# Fitting a nanobody to a streptococcal PqqD family protein

An exposed patch of aromatic rings poses an awkward problem for a binder. It has to cover the greasy surfaces closely while leaving nearby backbone groups and charged side chains with water or another suitable partner. The site on this PqqD family protein from Streptococcus is such a patch, with tyrosines and phenylalanines along its strands, lysines at the margin and helices alongside.

The target sequence is: MKIFSKKHKLEIKKIENGAIVFDKSTGYYFQTNEIGVKILLMLSENMSEEEIAISLSKEFKEDLANIKEDILLFMNSLKESRIL

The starting binder, a 120-residue nanobody, is: ELQLVESGGGLVQAGGSLTVSCAASGRPISDYLMGWSRQAPGKERELVAGITSGGSIFYADTVKGRFTISRDNAKNTLYLQMNSLKPEDTAMYYCAANDGDPLKIGPTYWGQGTQVTVSG

Co-folded model of the target and the binder:
């Protein structure tokens, strides 16, 4: 599955318990877990952080506050890596 | 600081085999998502193969069944065994490492590359 931003073409390759994300324009790559893959997919569908948090809280039966914290950390990492 | 140096590239006939190596220093490669990417003139970069810190391995469809990634943590060295080589495998091959921590996207470290040329 591919996710595009203005400057990046992301290729996601599933692996055991997660995925490898590869930016074809920069050669940058990282691994993420199943939750990270879901966040990336929801971002590609233009879901807000709040919508993503509610969806994940329901799916994993996790406290919404904890989910929001994890999303914030992930989003900050994406911004620092200039993927967002 | 992690440093990566590739070696083992060269000229090989189509159908042949070649192993490229990536010697790492400064930090243990077992802590990283290690990988091989390649780029030929006029083409996009392609992530060819990788091995996570936990040992999970992946391959690009273009090389699956022909290439084997491995690591020797004691020698701090990453390998790519390439069999049944084709002219389209001709490229500069780069060793790369990324922080293996899920949900934390750290910097990617790159080697200088080693050229593989497949003739015929």
């Amino acid at each position: 599955m591919k996710i595009f931003s203005k400057k990046h073409k992301l290729e996601i390759k599933k692996i055991e318990n997660g995925a490898i994300v590869f930016d074809k324009s920069t050669g940058y790559y990282f691994q993420t877990n199943e939750i990270g893959v879901k966040i990336l997919l929801m971002l590609s569908e233009n879901m807000s952080e709040e919508e993503i948090a509610i969806s994940l809280s329901k799916e994993f039966k996790e406290d919404l506050a904890n989910i929001k914290e994890d999303i914030l950390l992930f989003m900050n990492s994406l911004k620092e890596s200039r993927i967002l | 600081e992690l440093q990566l140096v590739e070696s083992g590239g060269g000229l090989v006939q189509a159908g042949g085999s070649l192993t490229v190596s990536c010697a790492a220093s400064g930090r243990p490669i077992s802590d990283y998502l290690m990988g091989w990417s390649r780029q030929a003139p006029g083409k996009e970069r392609e992530l060819v193969a990788g091995i996570t810190s936990g040992g999970s391995i992946f391959y690009a469809d273009t090389v699956k069944g022909r290439f084997t990634i491995s690591r020797d943590n004691a020698k701090n060295t990453l390998y790519l065994q390439m069999n049944s080589l084709k002219p389209e495998d001709t490229a500069m091959y780069y060793c790369a490492a990324n922080d293996g921590d899920p949900l934390k996207i750290g910097p990617t470290y790159w080697g200088q590359g080693t050229q593989v040329t497949v003739s015929g």

None of these nanobodies was made or assayed, so every structure and binding effect is a prediction. Residues are numbered sequentially along each chain, without an antibody numbering scheme. Each round applies one or two swaps to the running best, and only a variant that ranks higher replaces it.

## 1. What does arginine do at position 96?

A96R replaces an alanine in CDR3, the binder's third binding loop, that rests against target Tyr29 and shares a backbone hydrogen bond with it. The swap is predicted to be damaging. No reliable binding arrangement emerges, perhaps because a long, charged side chain is hard to accommodate beside that ring.

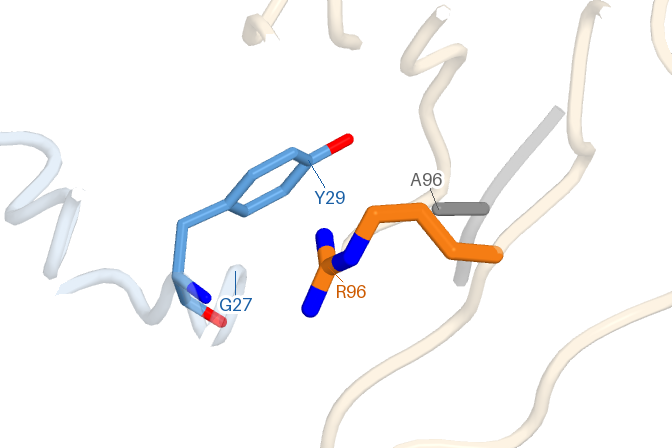
A96R near target Gly27 and Tyr29, with the old side chain gray, the new one orange and target residues blue. Throughout, dashed lines are the polar contacts of just the one model drawn; a bond that most other predictions lack is treated as absent in the text.

## 2. How does methionine compare with leucine at 103?

L103M changes a CDR3 residue lying against target Asn33 and Phe74. Computed binding holds steady. Methionine keeps both partners, as might be expected of a similarly greasy side chain, though binder Thr108 loses contact with target Tyr29.

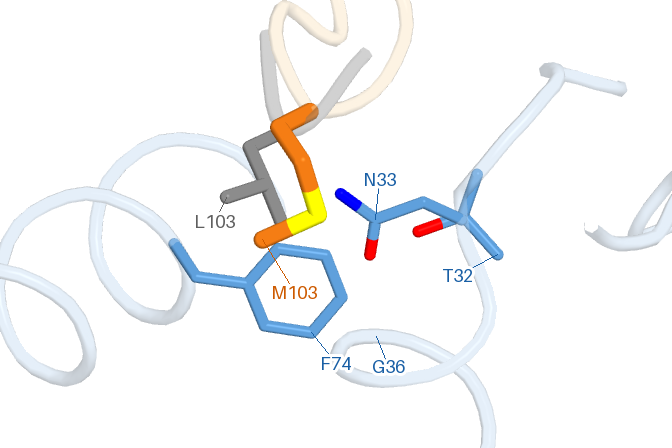
L103M with target Thr32, Asn33, Gly36 and Phe74.

## 3. What happens with a ring at position 56?

S56H replaces a CDR2 serine that grazes target Glu16. It is predicted to be tolerated. Histidine reaches target Ile15 and binder Ser37 meets target Phe22, but the added contacts bring no clear benefit. The starting design remains the running best.

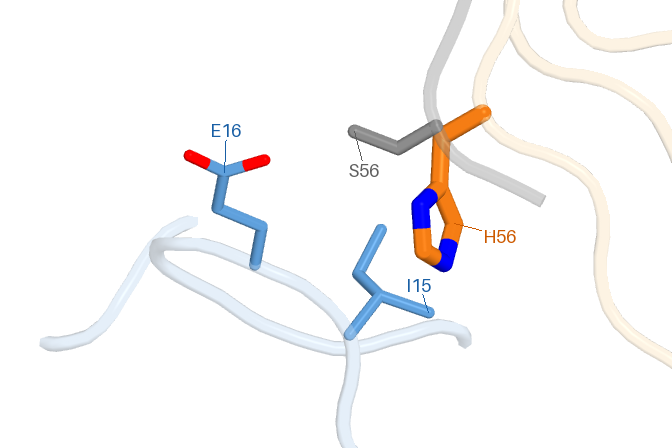
S56H beside target Ile15 and Glu16.

## 4. How does a pair of tyrosines fare?

F58Y and L103Y arrive together. Binder Phe58, in CDR2, sits against target Ile15 and Ile20, while binder Leu103 touches target Asn33 and Phe74. Computed binding goes up, and both swaps carry forward.

The new Tyr58 leans on target Lys13, and Tyr103 reaches target Asp70, although binder Leu33 and Thr108 lose links to target Tyr29. A ring with a polar tip may suit these charged neighbors, but neither swap can be credited alone.

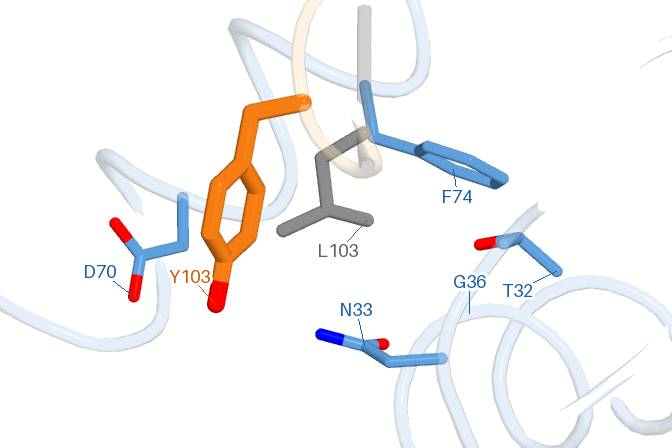
L103Y among target Asn33, Asp70 and Phe74.

## 5. What do valine and leucine do in CDR3?

N98V changes a residue touching target Tyr29 and Phe30. I105L changes one that contacts target Phe30, Ser77 and Leu78, with a backbone hydrogen bond to that serine. The pair is predicted to be damaging.

Both positions keep their packing partners, but the hydrogen bond moves to target Ser81. Binder Pro102 and Tyr103 also let go of target Asn33 and Asp70, respectively. The loop may have shifted, and either swap could be responsible.

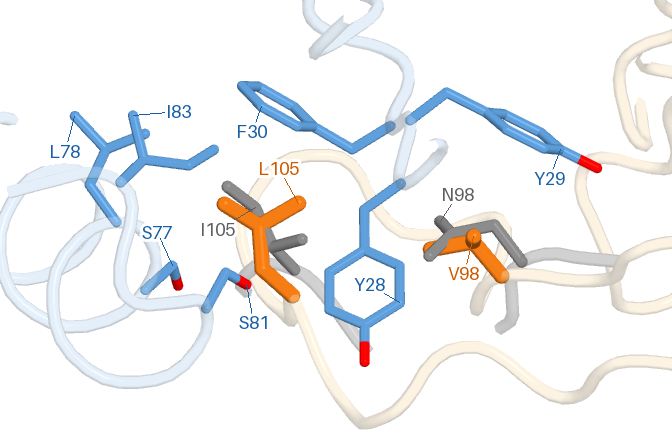
N98V and I105L with target Tyr29, Phe30, Ser77, Leu78 and Ser81.

## 6. Does lysine suit position 108?

T108K lengthens a CDR3 residue resting on target Tyr28. Computed binding goes down. Lysine adds packing and a hydrogen bond at target Tyr29, but binder Asn98, Pro102 and Tyr103 lose their respective contacts with target Phe30, Asn33 and Asp70. The local gain seems to cost the rest of the loop its fit.

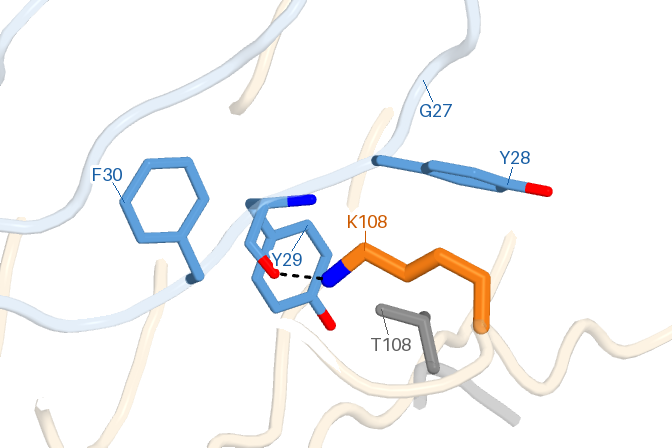
T108K alongside target Tyr28, Tyr29 and Phe30.

## 7. What if position 106 gains a side chain?

G106M replaces a CDR3 glycine with no lasting target contact in the running best. Computed binding goes down sharply, and the complex has no dependable predicted arrangement. Glycine may allow a backbone bend or close approach that methionine cannot.

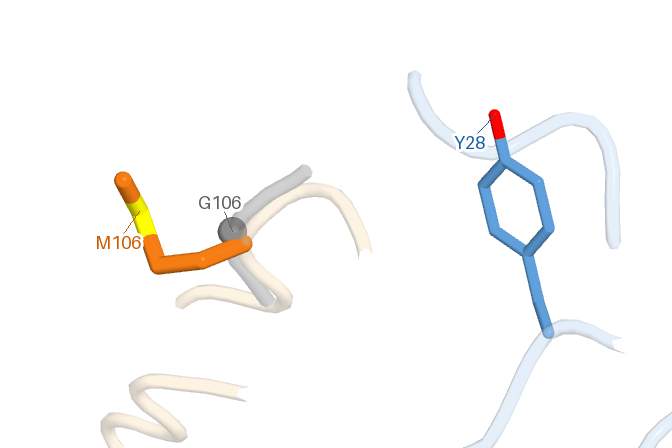
G106M near target Tyr28.

## 8. How does arginine compare with tyrosine at 58?

Y58R replaces the binder ring lying against target Lys13. This is predicted to be severely damaging. Repulsion between arginine and that lysine is plausible, as is the cost of losing an aromatic surface, but there is no trustworthy bound structure to settle it.

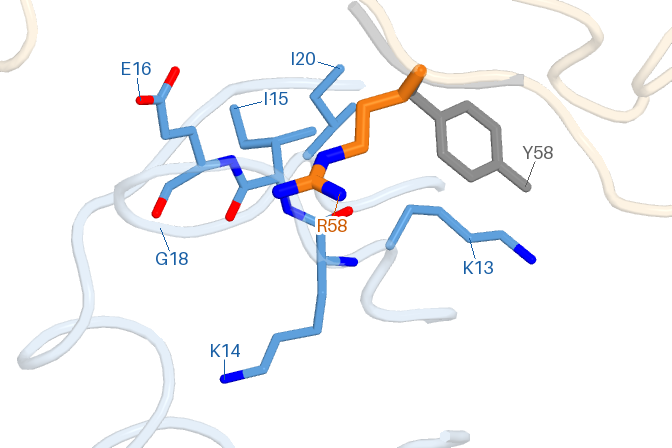
Y58R laid onto the earlier design's pose, near target Lys13, Ile15 and Ile20.

## 9. What comes of two neighboring swaps in CDR1?

M34L and G35D both sit by target Tyr29, which the methionine skims and the glycine engages through a backbone hydrogen bond. Together they are predicted to be tolerated, and the running best stands. Aspartate keeps the bond and packs against the tyrosine, while binder Leu47 loses contact with it. Gains and losses may cancel.

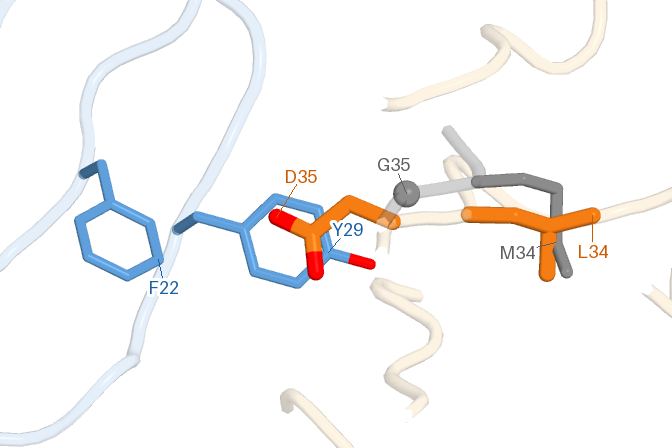
M34L and G35D with target Phe22 and Tyr29.

## 10. Does the charge at 104 matter?

K104N neutralizes a CDR3 lysine that only brushes target Ser77. Computed binding is essentially unchanged. Asparagine makes the same glancing contact, suggesting that the charge contributes little here.

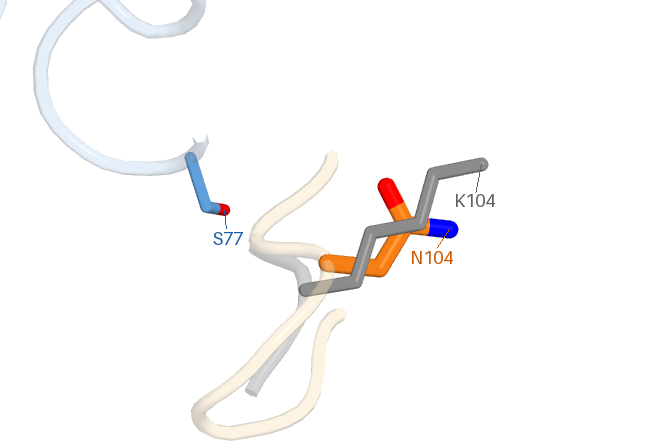
K104N next to target Ser77.

## 11. What does alanine do at 107?

P107A replaces a CDR3 proline that has no regular partner on the target. The swap is predicted to be tolerated but is not kept. Alanine just reaches target Tyr28, and a few contacts shift elsewhere. The loop apparently does not depend on proline's rigidity.

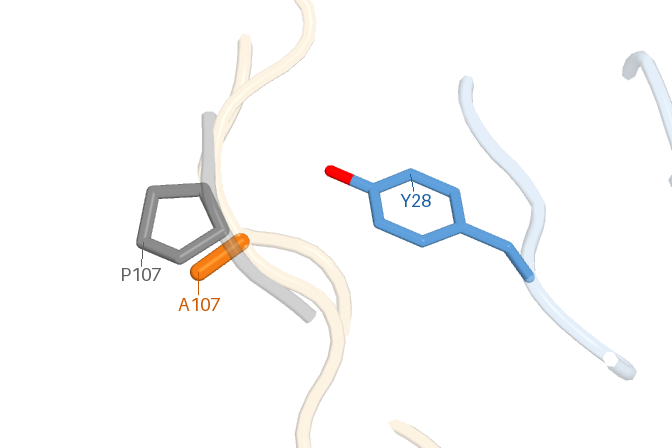
P107A beside target Tyr28.

## 12. How does leucine fare at position 96?

A96L enlarges the binder alanine that sits against target Tyr29. It is predicted to be advantageous and joins the running best.

Leucine touches both target Phe22 and Tyr29. The backbone hydrogen bond to that tyrosine from binder Gly35 gives way to one from Met34, while CDR3 loses its contact with target Asp70 and a hydrogen bond to target Ser77. Leucine probably fills hydrophobic space by the two rings, which would also explain why charged arginine does poorly here.

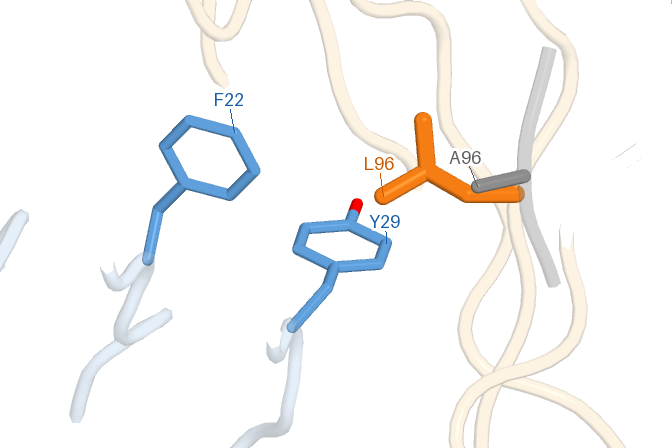
A96L with target Phe22 and Tyr29.

## 13. What does lysine do at 107?

P107K puts a charge in place of the binder proline, which still lacks a stable target contact. Computed binding stays about level, so proline remains. Lysine finds no partner either, while binder Ile105 regains its hydrogen bond to target Ser77 and loses touch with target Phe74, possibly an even trade.

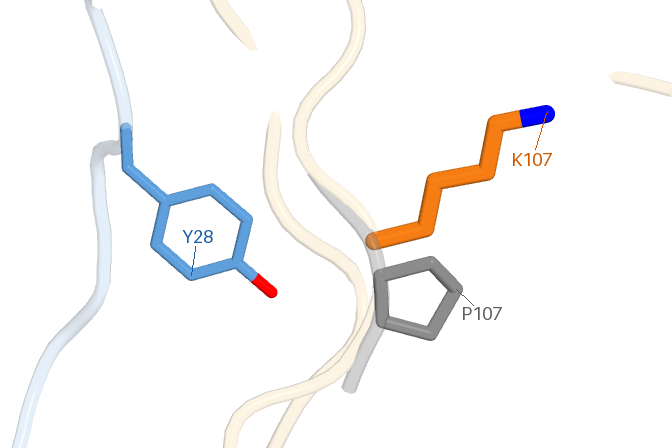
P107K near target Tyr28.

## 14. Does side-chain shape matter at 51?

I51M removes the branch from a CDR2 residue at the fringe of target Tyr29. It is predicted to be tolerated, leaving the running best as it is. Methionine is equally peripheral, which probably explains the indifference.

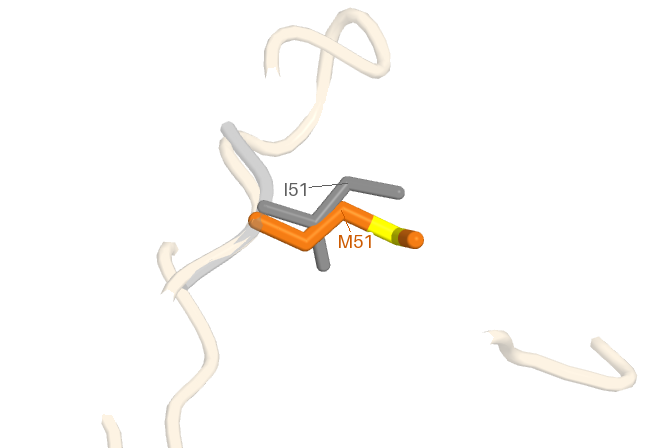
I51M, with no target residue close enough to draw.

## 15. What happens when serine replaces aspartate at 101?

D101S removes a negative charge from a CDR3 position with no persistent target contact. Computed binding goes up, and the swap is kept.

Serine itself only grazes target Gln31. Nearby, binder Pro102 trades packing against target Thr32 for a backbone hydrogen bond, and binder Tyr103 gains target Asp70 and Leu73. The benefit may be indirect, with a smaller, neutral residue letting the loop settle against the helix.

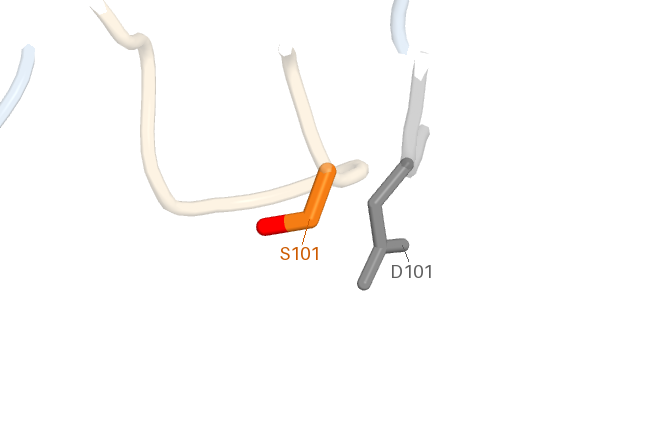
D101S, with no target residue near enough to appear.

## 16. How does phenylalanine fare at position 50?

G50F replaces a CDR2 glycine that lightly touches target Ile20 and Tyr29. Computed binding goes down steeply. The ring contacts target Ile15 and Ile20, but binder Leu33 loses target Gln31, and the CDR1 hydrogen bonds to target Tyr29 rearrange. The extra bulk may wedge the surfaces out of alignment.

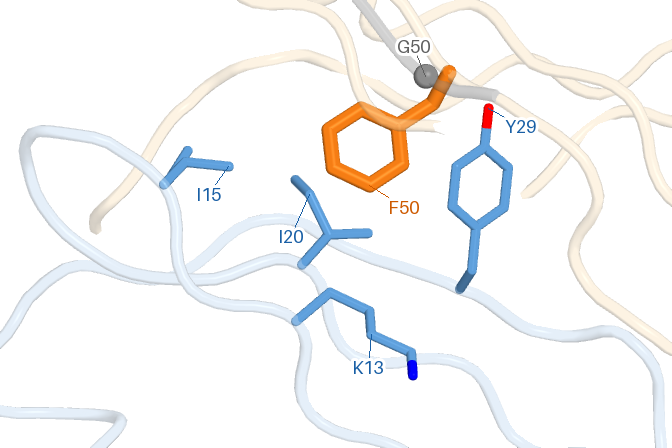
G50F among target Lys13, Ile15, Ile20 and Tyr29.

## 17. What does lysine at 107 do alongside serine at 101?

P107K returns on a binder that now carries D101S, again replacing a proline with no settled target contact. The swap is predicted to be advantageous and enters the running best. Lysine still has no steady partner, so the contacts do not explain the gain or the difference from round 13.

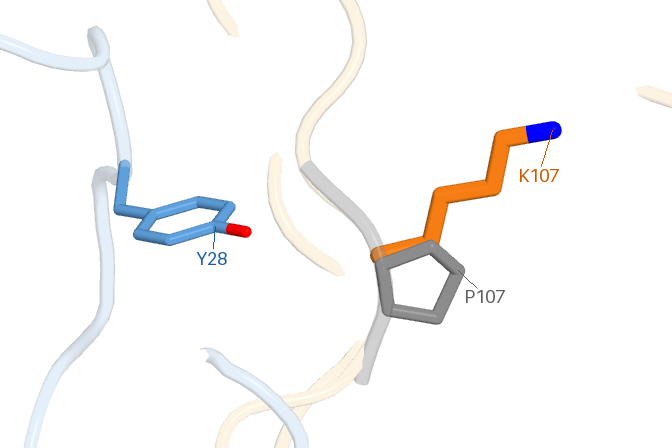
P107K shown with target Tyr28.

## What does this target want from a binder?

The best design overall carries F58Y, A96L, D101S, L103Y and P107K. Its predicted binding is far better than that of the start, and its interface is modelled with confidence.

Its sequence is: ELQLVESGGGLVQAGGSLTVSCAASGRPISDYLMGWSRQAPGKERELVAGITSGGSIYYADTVKGRFTISRDNAKNTLYLQMNSLKPEDTAMYYCLANDGSPYKIGKTYWGQGTQVTVSG

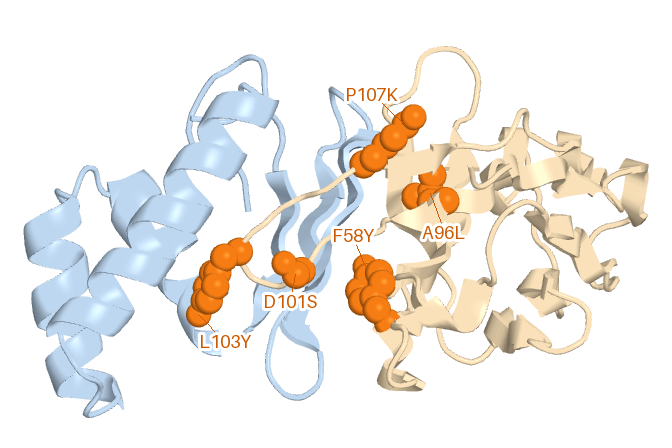
The whole final complex, with the target pale blue, the binder pale orange and side chains that differ from the start as orange spheres.

The predictions favor hydrophobic cover for the target's aromatic center at Phe22, Tyr29 and Phe30. Binder Leu33, Leu47, Leu96, Ile105 and Trp110 supply it, and at position 96 leucine does better than either alanine or arginine. Polar groups complete the fit, with binder Asn98 and Thr108 hydrogen bonding to the backbone of target Tyr29.

Around that center, they favor tyrosines at binder positions 58 and 103, judged as a pair. The first meets target Lys13, while the second hydrogen bonds to target Asn33 and lies against the target helices at Ile35, Asp70, Leu73 and Phe74. In the binder framework, Glu44 forms salt bridges with target Lys9 and Lys24, and its neighbor Arg45 bonds to the target backbone, though neither is varied here. Within CDR3, serine is preferred to aspartate at 101, and lysine at 107 comes out ahead only with that serine present.

The predictions argue against bulky replacements for binder Gly50 and Gly106, arginine at 58 or 96, lysine at 108, and the combination of N98V with I105L. They also suggest judging each swap across the whole interface, since a side chain can gain contacts while its neighbors lose theirs.